Editing a minibinder against a bacterial thioredoxin domain-containing protein

Target sequence: MKKSIIILFALFFSMSIFSQEENYQYKVKVGDIAPDFEMSLPSGQKVKLSSLRGKVVMLQFTASWCGVCRKEMPHIEKEIWQKHKDNPNFALYGIDREEPAETVLKFAKATGVTYPIGLDPKADIFGTYAEKEAGITRNIIIDKNGKIVMLTRLFKMEEFNEMVALIDSLVEKK

Starting binder: QQELQRLIQQLLELLQMEGLTEEQVERMQFVYHRVMQLLKANGASPALKRFFRREKRRQIRKTHPDYLDDDDDDDDDDDQ

Predicted complex (target, then binder):
Amino acid sequence: MKKSIIILFALFFSMSIFSQEENYQYKVKVGDIAPDFEMSLPSGQKVKLSSLRGKVVMLQFTASWCGVCRKEMPHIEKEIWQKHKDNPNFALYGIDREEPAETVLKFAKATGVTYPIGLDPKADIFGTYAEKEAGITRNIIIDKNGKIVMLTRLFKMEEFNEMVALIDSLVEKK
Amino acid sequence: QQELQRLIQQLLELLQMEGLTEEQVERMQFVYHRVMQLLKANGASPALKRFFRREKRRQIRKTHPDYLDDDDDDDDDDDQ
Repeated sequence: MKKSIIILFALFFSMSIFSQEENYQYKVKVGDIAPDFEMSLPSGQKVKLSSLRGKVVMLQFTASWCGVCRKEMPHIEKEIWQKHKDNPNFALYGIDREEPAETVLKFAKATGVTYPIGLDPKADIFGTYAEKEAGITRNIIIDKNGKIVMLTRLFKMEEFNEMVALIDSLVEKK
Repeated sequence: QQELQRLIQQLLELLQMEGLTEEQVERMQFVYHRVMQLLKANGASPALKRFFRREKRRQIRKTHPDYLDDDDDDDDDDDQ
């Protein structure tokens, strides 16, 4: 019986180490105030992150060539954007790495998403949140006080469903 | 140019792996995208661009066929 407790403790420790690897090359962590930035939408409209205080904010780092992003984006549209797009306490922006407005508009059409995707032509916004050599597929959930409350990497349905549930909970709060 | 040569070397290394992880597929798609941009800017032949497109799609199909998109790069196809 006592030896079984030791084995369970070792397995728990291994799971903790494996979980930490999923934060690869982020420069930010849960609990940080999300670094401010300003970006342009393809329309020329400018969006500043600090102007979104009071809202739950989702940032989706993406690019048109990203297959993982293209697989995730219909789920973001259906499970997040369509549910919350008319809620004044929610904002969602894609942030497209190093691509011009024409490419971004084509990308949105090809994936069928209707949420806004802004421009990051030098990857300066991406490079504030993650190392510039890091992989692109990431979501950042920011609470109404501007605090990062979730970071994701790649597209895993369990993590995605947790993100959806977190957003739903945060948006319902006063 | 040295950036193009370095990126082609990275792309070839990824294309030669037995199979790719999801992170490696994402990395290969990034490197492929950069290589295609530089090849287009340097006037590379359509045949070379088609070679890399075919090799990328073959590699993705081995382990992650659901990441193949139907939105082919039209710059690589010279339809008659």

Every structure and outcome described here comes from computation, and none from measurement.

Could you tell me whether Y67L improves the binder's predicted affinity for the target?

Result: Yes, predicted affinity improves. Tyr67, in a binder loop, rests against the target's Val68 and Lys71. Leucine keeps both contacts and adds the target's Gly67, so a smaller, aliphatic side chain may fit the start of this target helix better than a ring does. This mutant becomes the template, the best design so far, on which further edits are made.

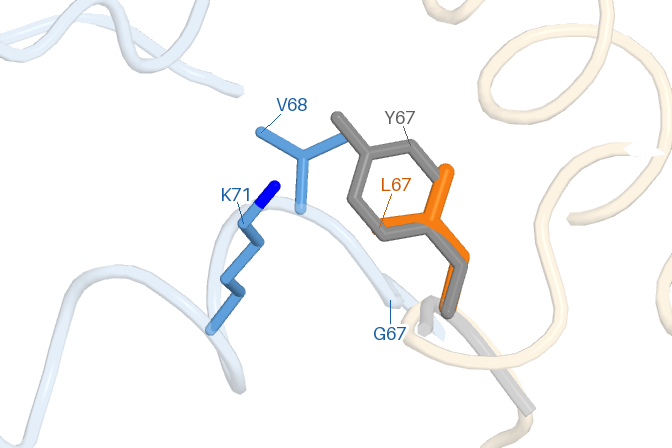
Y67L beside the target's Gly67, Val68 and Lys71, with the old side chain in gray, the new one in orange and target residues in blue. Each close-up shows one of several predicted models, with close polar atoms joined by dashes; the discussion ignores those that don't recur across predictions.

How is the E26Q mutant predicted to bind, compared with the template?

Result: More weakly, in the model. Glu26, on the binder's second helix, lies against the target's Gly135 and Ile136, hydrogen-bonds to the backbone of Ile136 and Thr137 and to the Thr137 side chain, and forms a salt bridge with Arg153. Glutamine keeps this arrangement but offers Arg153 only a neutral hydrogen bond, which suggests that the charge matters. Elsewhere, the binder's Glu23 gains contact with the target's Leu154, and its Leu67 loses Lys71. Glu26 stays.

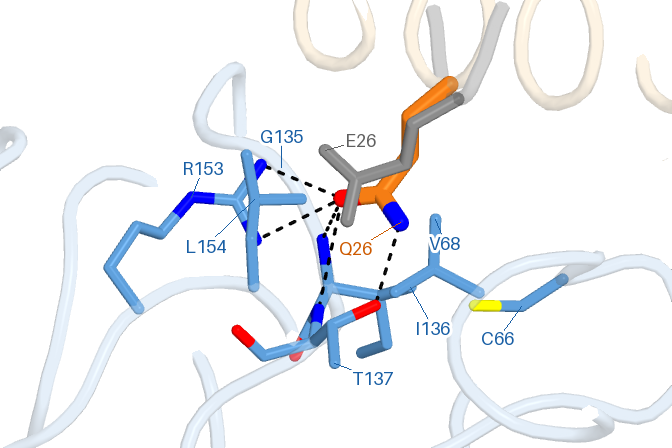
E26Q among target residues including Gly135, Ile136, Thr137 and Arg153.

Assume D71S and D78A are introduced together. Is binding predicted to drop?

Result: No, it is predicted to stay about level. The binder's loop residue Asp71 forms a salt bridge with the target's Arg70, which serine only grazes. Binder position 78, further along the acidic tail, has no lasting target contact as aspartate or alanine. The bridge seems dispensable, perhaps because it comes from a flexible, exposed stretch. Neither edit is kept.

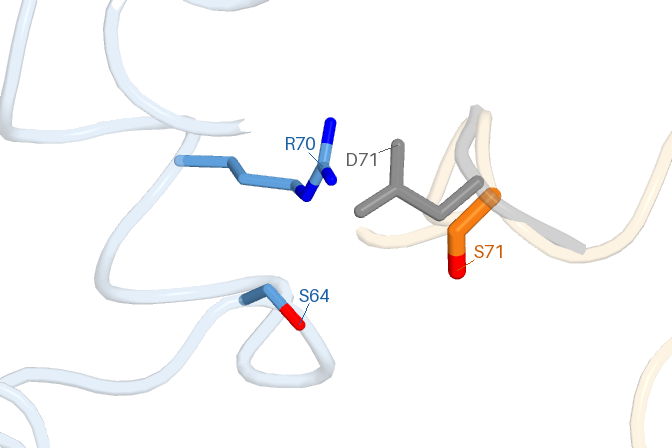
D71S near the target's Ser64 and Arg70.

If D71E were made, would predicted binding suffer?

Result: No, it would hold roughly steady. Glutamate preserves the negative charge on a longer side chain, yet it loses the bridge to the target's Arg70 and finds no other regular partner. Again that bridge appears to add little, and the template is unchanged.

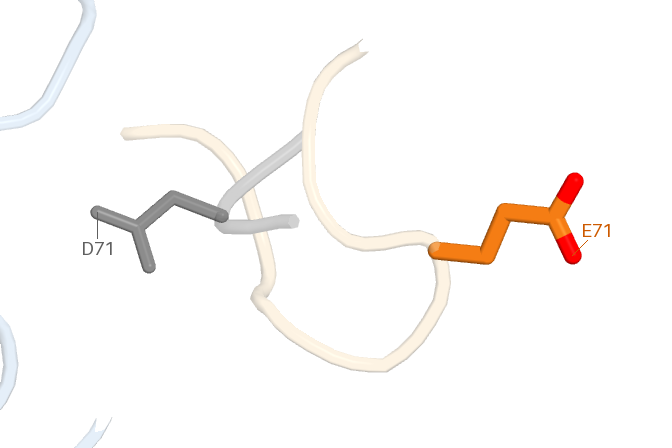
D71E, with the old binder laid onto the new pose and no target residue near enough to draw.

True or false: Q29E together with L67Y weakens predicted binding.

Result: True, predicted binding weakens. Gln29, on the binder's second helix, leans on the target's Trp65 and hydrogen-bonds to the backbone of its Gly67. Glutamate does both and also touches Cys66. The restored Tyr67 meets the same target residues as leucine, while the binder's Asp71 loses its bridge to Arg70. Undoing the favorable Y67L edit could account for the drop, so the effect of Q29E is unclear. Both edits are discarded.

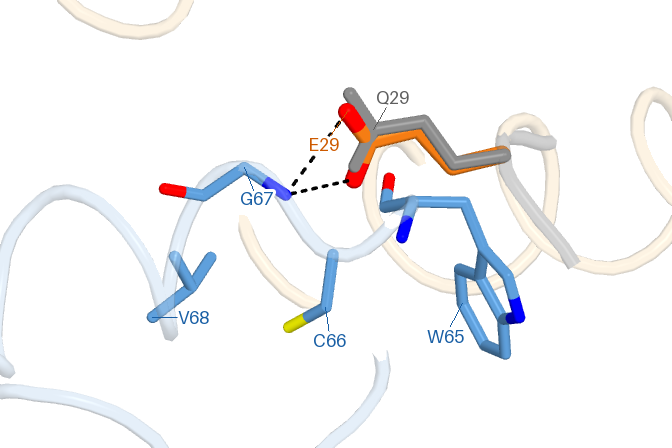
Q29E beside the target's Trp65, Cys66, Gly67 and Val68.

Would you tell me whether Y32H combined with D69I improves predicted affinity?

Result: Yes, the computed affinity rises. Position 32, on the binder's second helix, has no sustained target contact as tyrosine or histidine. In the binder's loop, Asp69 lies against the target's Arg70, and isoleucine keeps that contact while reaching Trp65. Nonpolar packing against the tryptophan ring is a plausible source of the gain, though neither edit is tested alone. The binder's Leu67 loses the target's Gly67, and the bridge from Asp71 to Arg70 goes too. Both edits join Y67L in the new template.

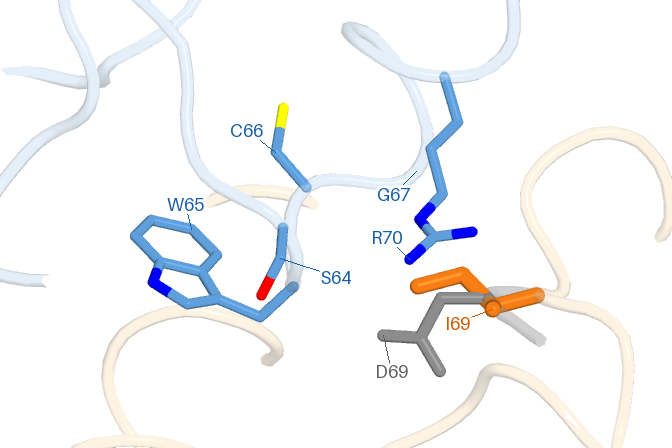
D69I near target residues including Trp65, Gly67 and Arg70.

Describe how the mutant carrying E23L and L67F is expected to bind relative to the template.

Result: It is expected to bind far more weakly. Glu23, on the binder's second helix, forms a salt bridge with the target's Arg153, which leucine trades for contact with Leu154. At binder position 67, leucine now rests only on the target's Val68, while phenylalanine also reaches Gly67 and Lys71. The lost charge pair, the return of a ring at 67, or both may be responsible. Neither edit is carried forward.

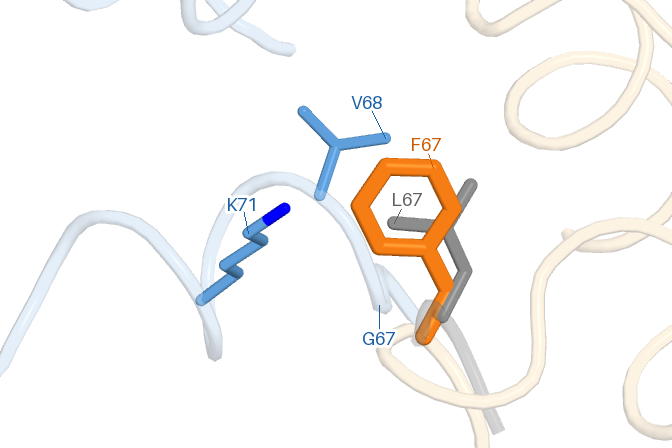
L67F beside the target's Gly67, Val68 and Lys71.

Suppose E13G is introduced. Is binding predicted to fall?

Result: No, the prediction stays about level. Position 13 is on the binder's first helix and makes no steady contact with the target before or after. Glycine tends to destabilize helices, but no such cost shows in this outcome. The template keeps Glu13.

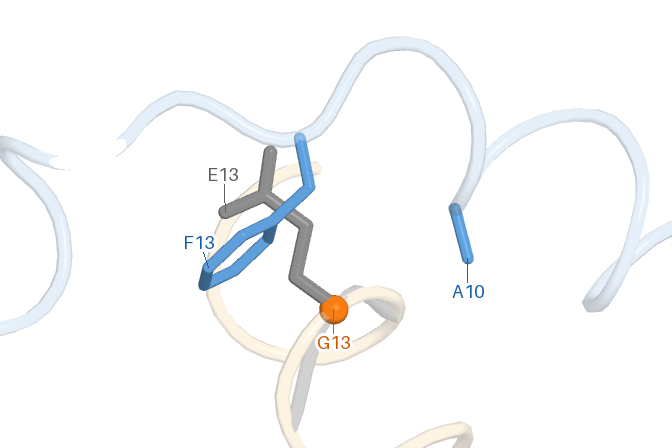
E13G with the target's Ala10 and Phe13, the old binder laid onto the new pose.

If E22D and E26A were both made, would modelled binding suffer?

Result: Yes, modelled binding would suffer badly. Glu22, on the binder's second helix, only brushes the target's Val68, Lys71 and Phe155, and aspartate only brushes Leu154. Alanine at 26 gives up the hydrogen bonds to the target's Ile136 and Thr137, the salt bridge with Arg153 and the packing on Gly135 and Ile136. That loss is the likelier cause, given the milder E26Q, although the edits are not separated. New contacts from the binder's Glu23 to Leu154 and His33 to Trp65 do not compensate, and the mutant is set aside.

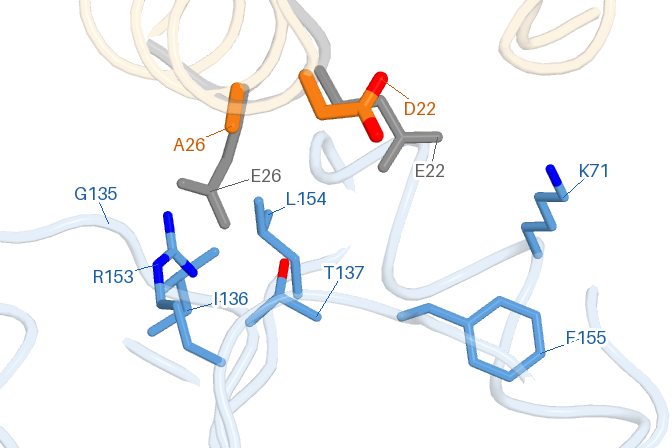
E26A and E22D with target residues including Ile136, Thr137, Arg153 and Leu154.

True or false: R34K with D71A makes this a weaker binder in the prediction.

Result: False; predicted binding barely shifts. Arg34, on the binder's second helix, forms a salt bridge with the target's Glu98. Lysine preserves it, though its charge sits near the similarly charged Arg97 of the target. Binder position 71 has no steady contact either way, and Ile69 picks up the target's Gly67. Either basic residue seems able to serve at 34. The template stands.

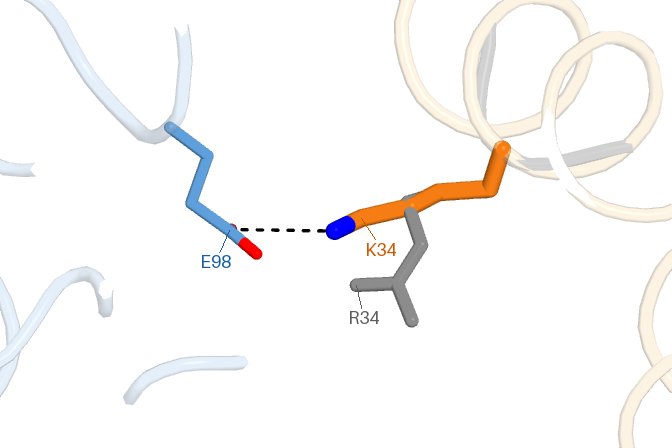
R34K and the target's Glu98, with the old binder laid onto the new pose.

Could you say whether E22I improves predicted affinity?

Result: No, predicted affinity is essentially steady. Isoleucine replaces the glancing contacts of the binder's Glu22 with packing against the target's Leu154, and Ile69 again reaches the target's Gly67. Pairing two nonpolar side chains looks attractive, but the contacts do not explain why it brings no clear gain. The edit is not adopted.

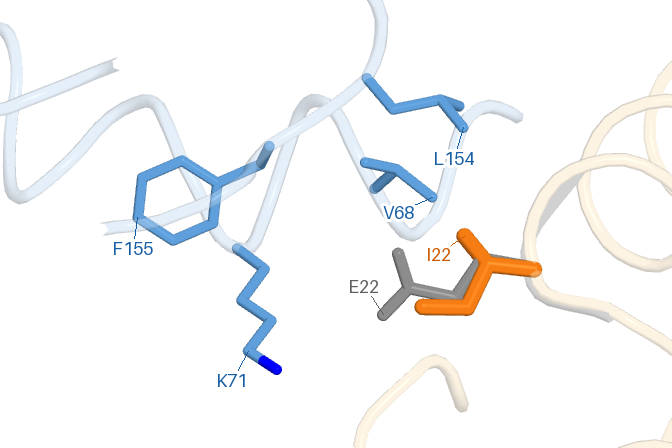
E22I near the target's Val68, Lys71, Leu154 and Phe155.

How does the I69W mutant compare with the template in modelled binding?

Result: It is modelled to bind much as the template does. Tryptophan keeps isoleucine's contacts with the target's Trp65 and Arg70 and adds Gly67, which the binder's Leu67 also regains. This spot apparently has room for a large nonpolar group without rewarding the extra bulk. Ile69 stays.

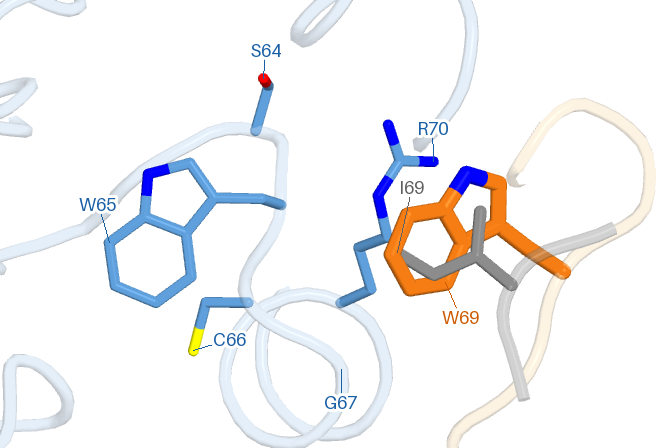
I69W beside target residues including Trp65, Gly67 and Arg70.

Assume Q37R is introduced. Is binding expected to drop?

Result: No, it is expected to remain about level. Gln37, on the binder's second helix, has no regular target partner, whereas the longer arginine hydrogen-bonds to the backbone of the target's Glu98. A bond at the rim of the interface may do little more than replace one with water. The edit is left out.

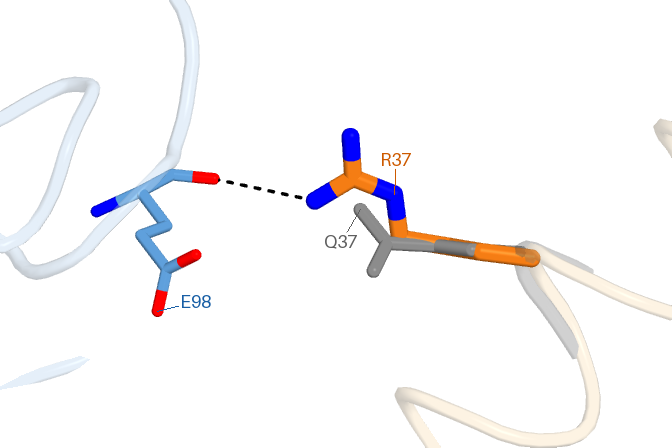
Q37R beside the target's Glu98.

If E26K were made, would computed binding suffer?

Result: Yes, computed binding would suffer severely. The mutant cannot be placed on the target with confidence, so its contacts are unknown. Lysine would bring a positive charge toward the target's Arg153 and could not accept the hydrogen bonds that glutamate presumably takes from Ile136 and Thr137. Together with the glutamine and alanine mutants, this points to a site that wants an acid. Glu26 is retained.

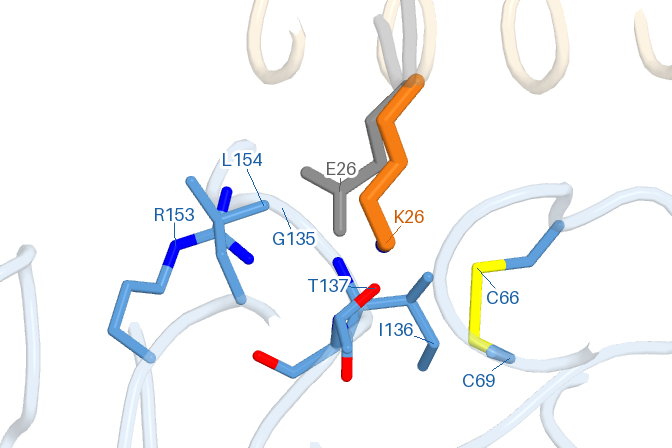
E26K laid onto the earlier design's pose, with target residues including Ile136, Thr137 and Arg153.

True or false: Q29R lowers predicted binding.

Result: True, predicted binding becomes far weaker. Arginine still lies against the target's Trp65 but loses glutamine's hydrogen bond to the backbone of the target's Gly67. A backbone NH at the start of a helix favors an acceptor, which glutamine and glutamate can supply and arginine cannot, and this may explain the drop. The binder's Ile69 gains contact with the same glycine, but that does not rescue the mutant. Gln29 stays.

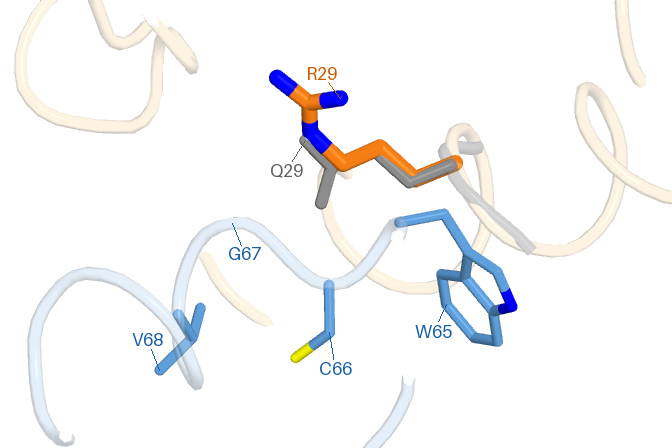
Q29R beside the target's Trp65, Cys66, Gly67 and Val68.

Can you tell me whether R27A improves predicted affinity?

Result: No, predicted affinity hardly moves. Arg27, on the binder's second helix, only skims the target's Glu133, and alanine makes no lasting contact. Despite their opposite charges, the arginine and glutamate seem to contribute little as a pair. The template is unchanged.

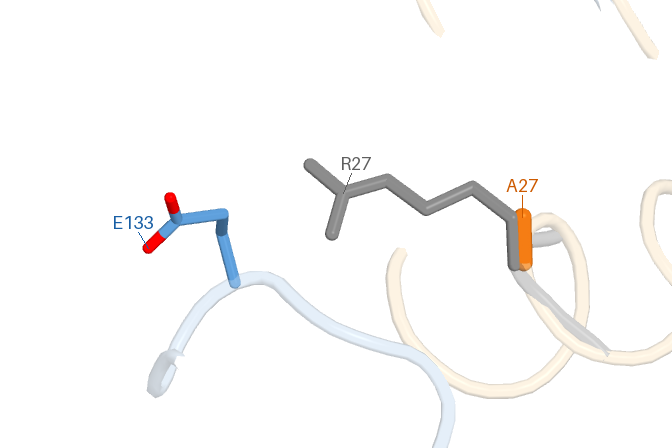
R27A near the target's Glu133.

Describe the predicted binding of the L67R mutant compared with the template.

Result: It is predicted to bind far more weakly. Arginine extends leucine's contact with the target's Val68 to Gly67 and Lys71, while the binder's Glu23 gains Leu154 and its Ile69 gains the target's Gly67. The added contacts do not account for the loss, but placing a positive charge beside the target's Lys71 and nonpolar Val68 might. Leu67 stays.

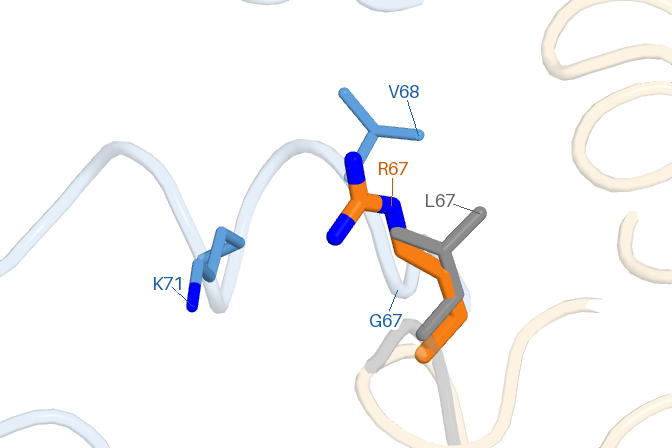
L67R beside the target's Gly67, Val68 and Lys71.

The best design overall carries Y32H, Y67L and D69I. It is predicted to bind far better than the starting binder, and its interface is modelled with confidence.

Final binder: QQELQRLIQQLLELLQMEGLTEEQVERMQFVHHRVMQLLKANGASPALKRFFRREKRRQIRKTHPDLLIDDDDDDDDDDQ

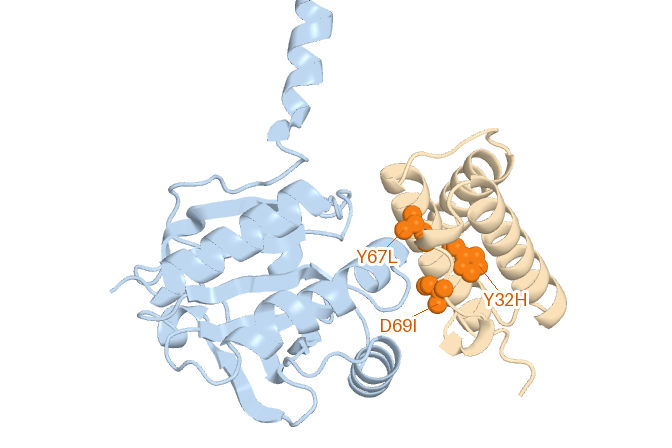
The whole final complex, with the target in pale blue, the binder in pale orange and the side chains that differ from the start as orange spheres.

On the binder's second helix, the predictions favor glutamate at 26, meeting the target's Ile136, Thr137 and Arg153, and glutamine at 29, lying on Trp65 and hydrogen-bonding to the Gly67 backbone. The binder's Phe30 and His33 also cover Trp65, though neither is varied. The modelled salt bridges run from the binder's Glu23 to Arg153, from its Asp66 to Lys71, and from arginine or lysine at 34 to Glu98, but the need for each is not tested separately.

In the binder's loop, the predictions favor leucine at 67 against the target's Val68, and appear to favor a nonpolar residue at 69 against Trp65 and Arg70, with isoleucine and tryptophan doing about equally well. They argue against positive charge at 26, 29 or 67, against neutralizing Glu26, and against tyrosine, and possibly phenylalanine, at 67. The edits at 13, 27, 37, 71 and 78, like isoleucine at 22, make little predicted difference, even when they add a contact.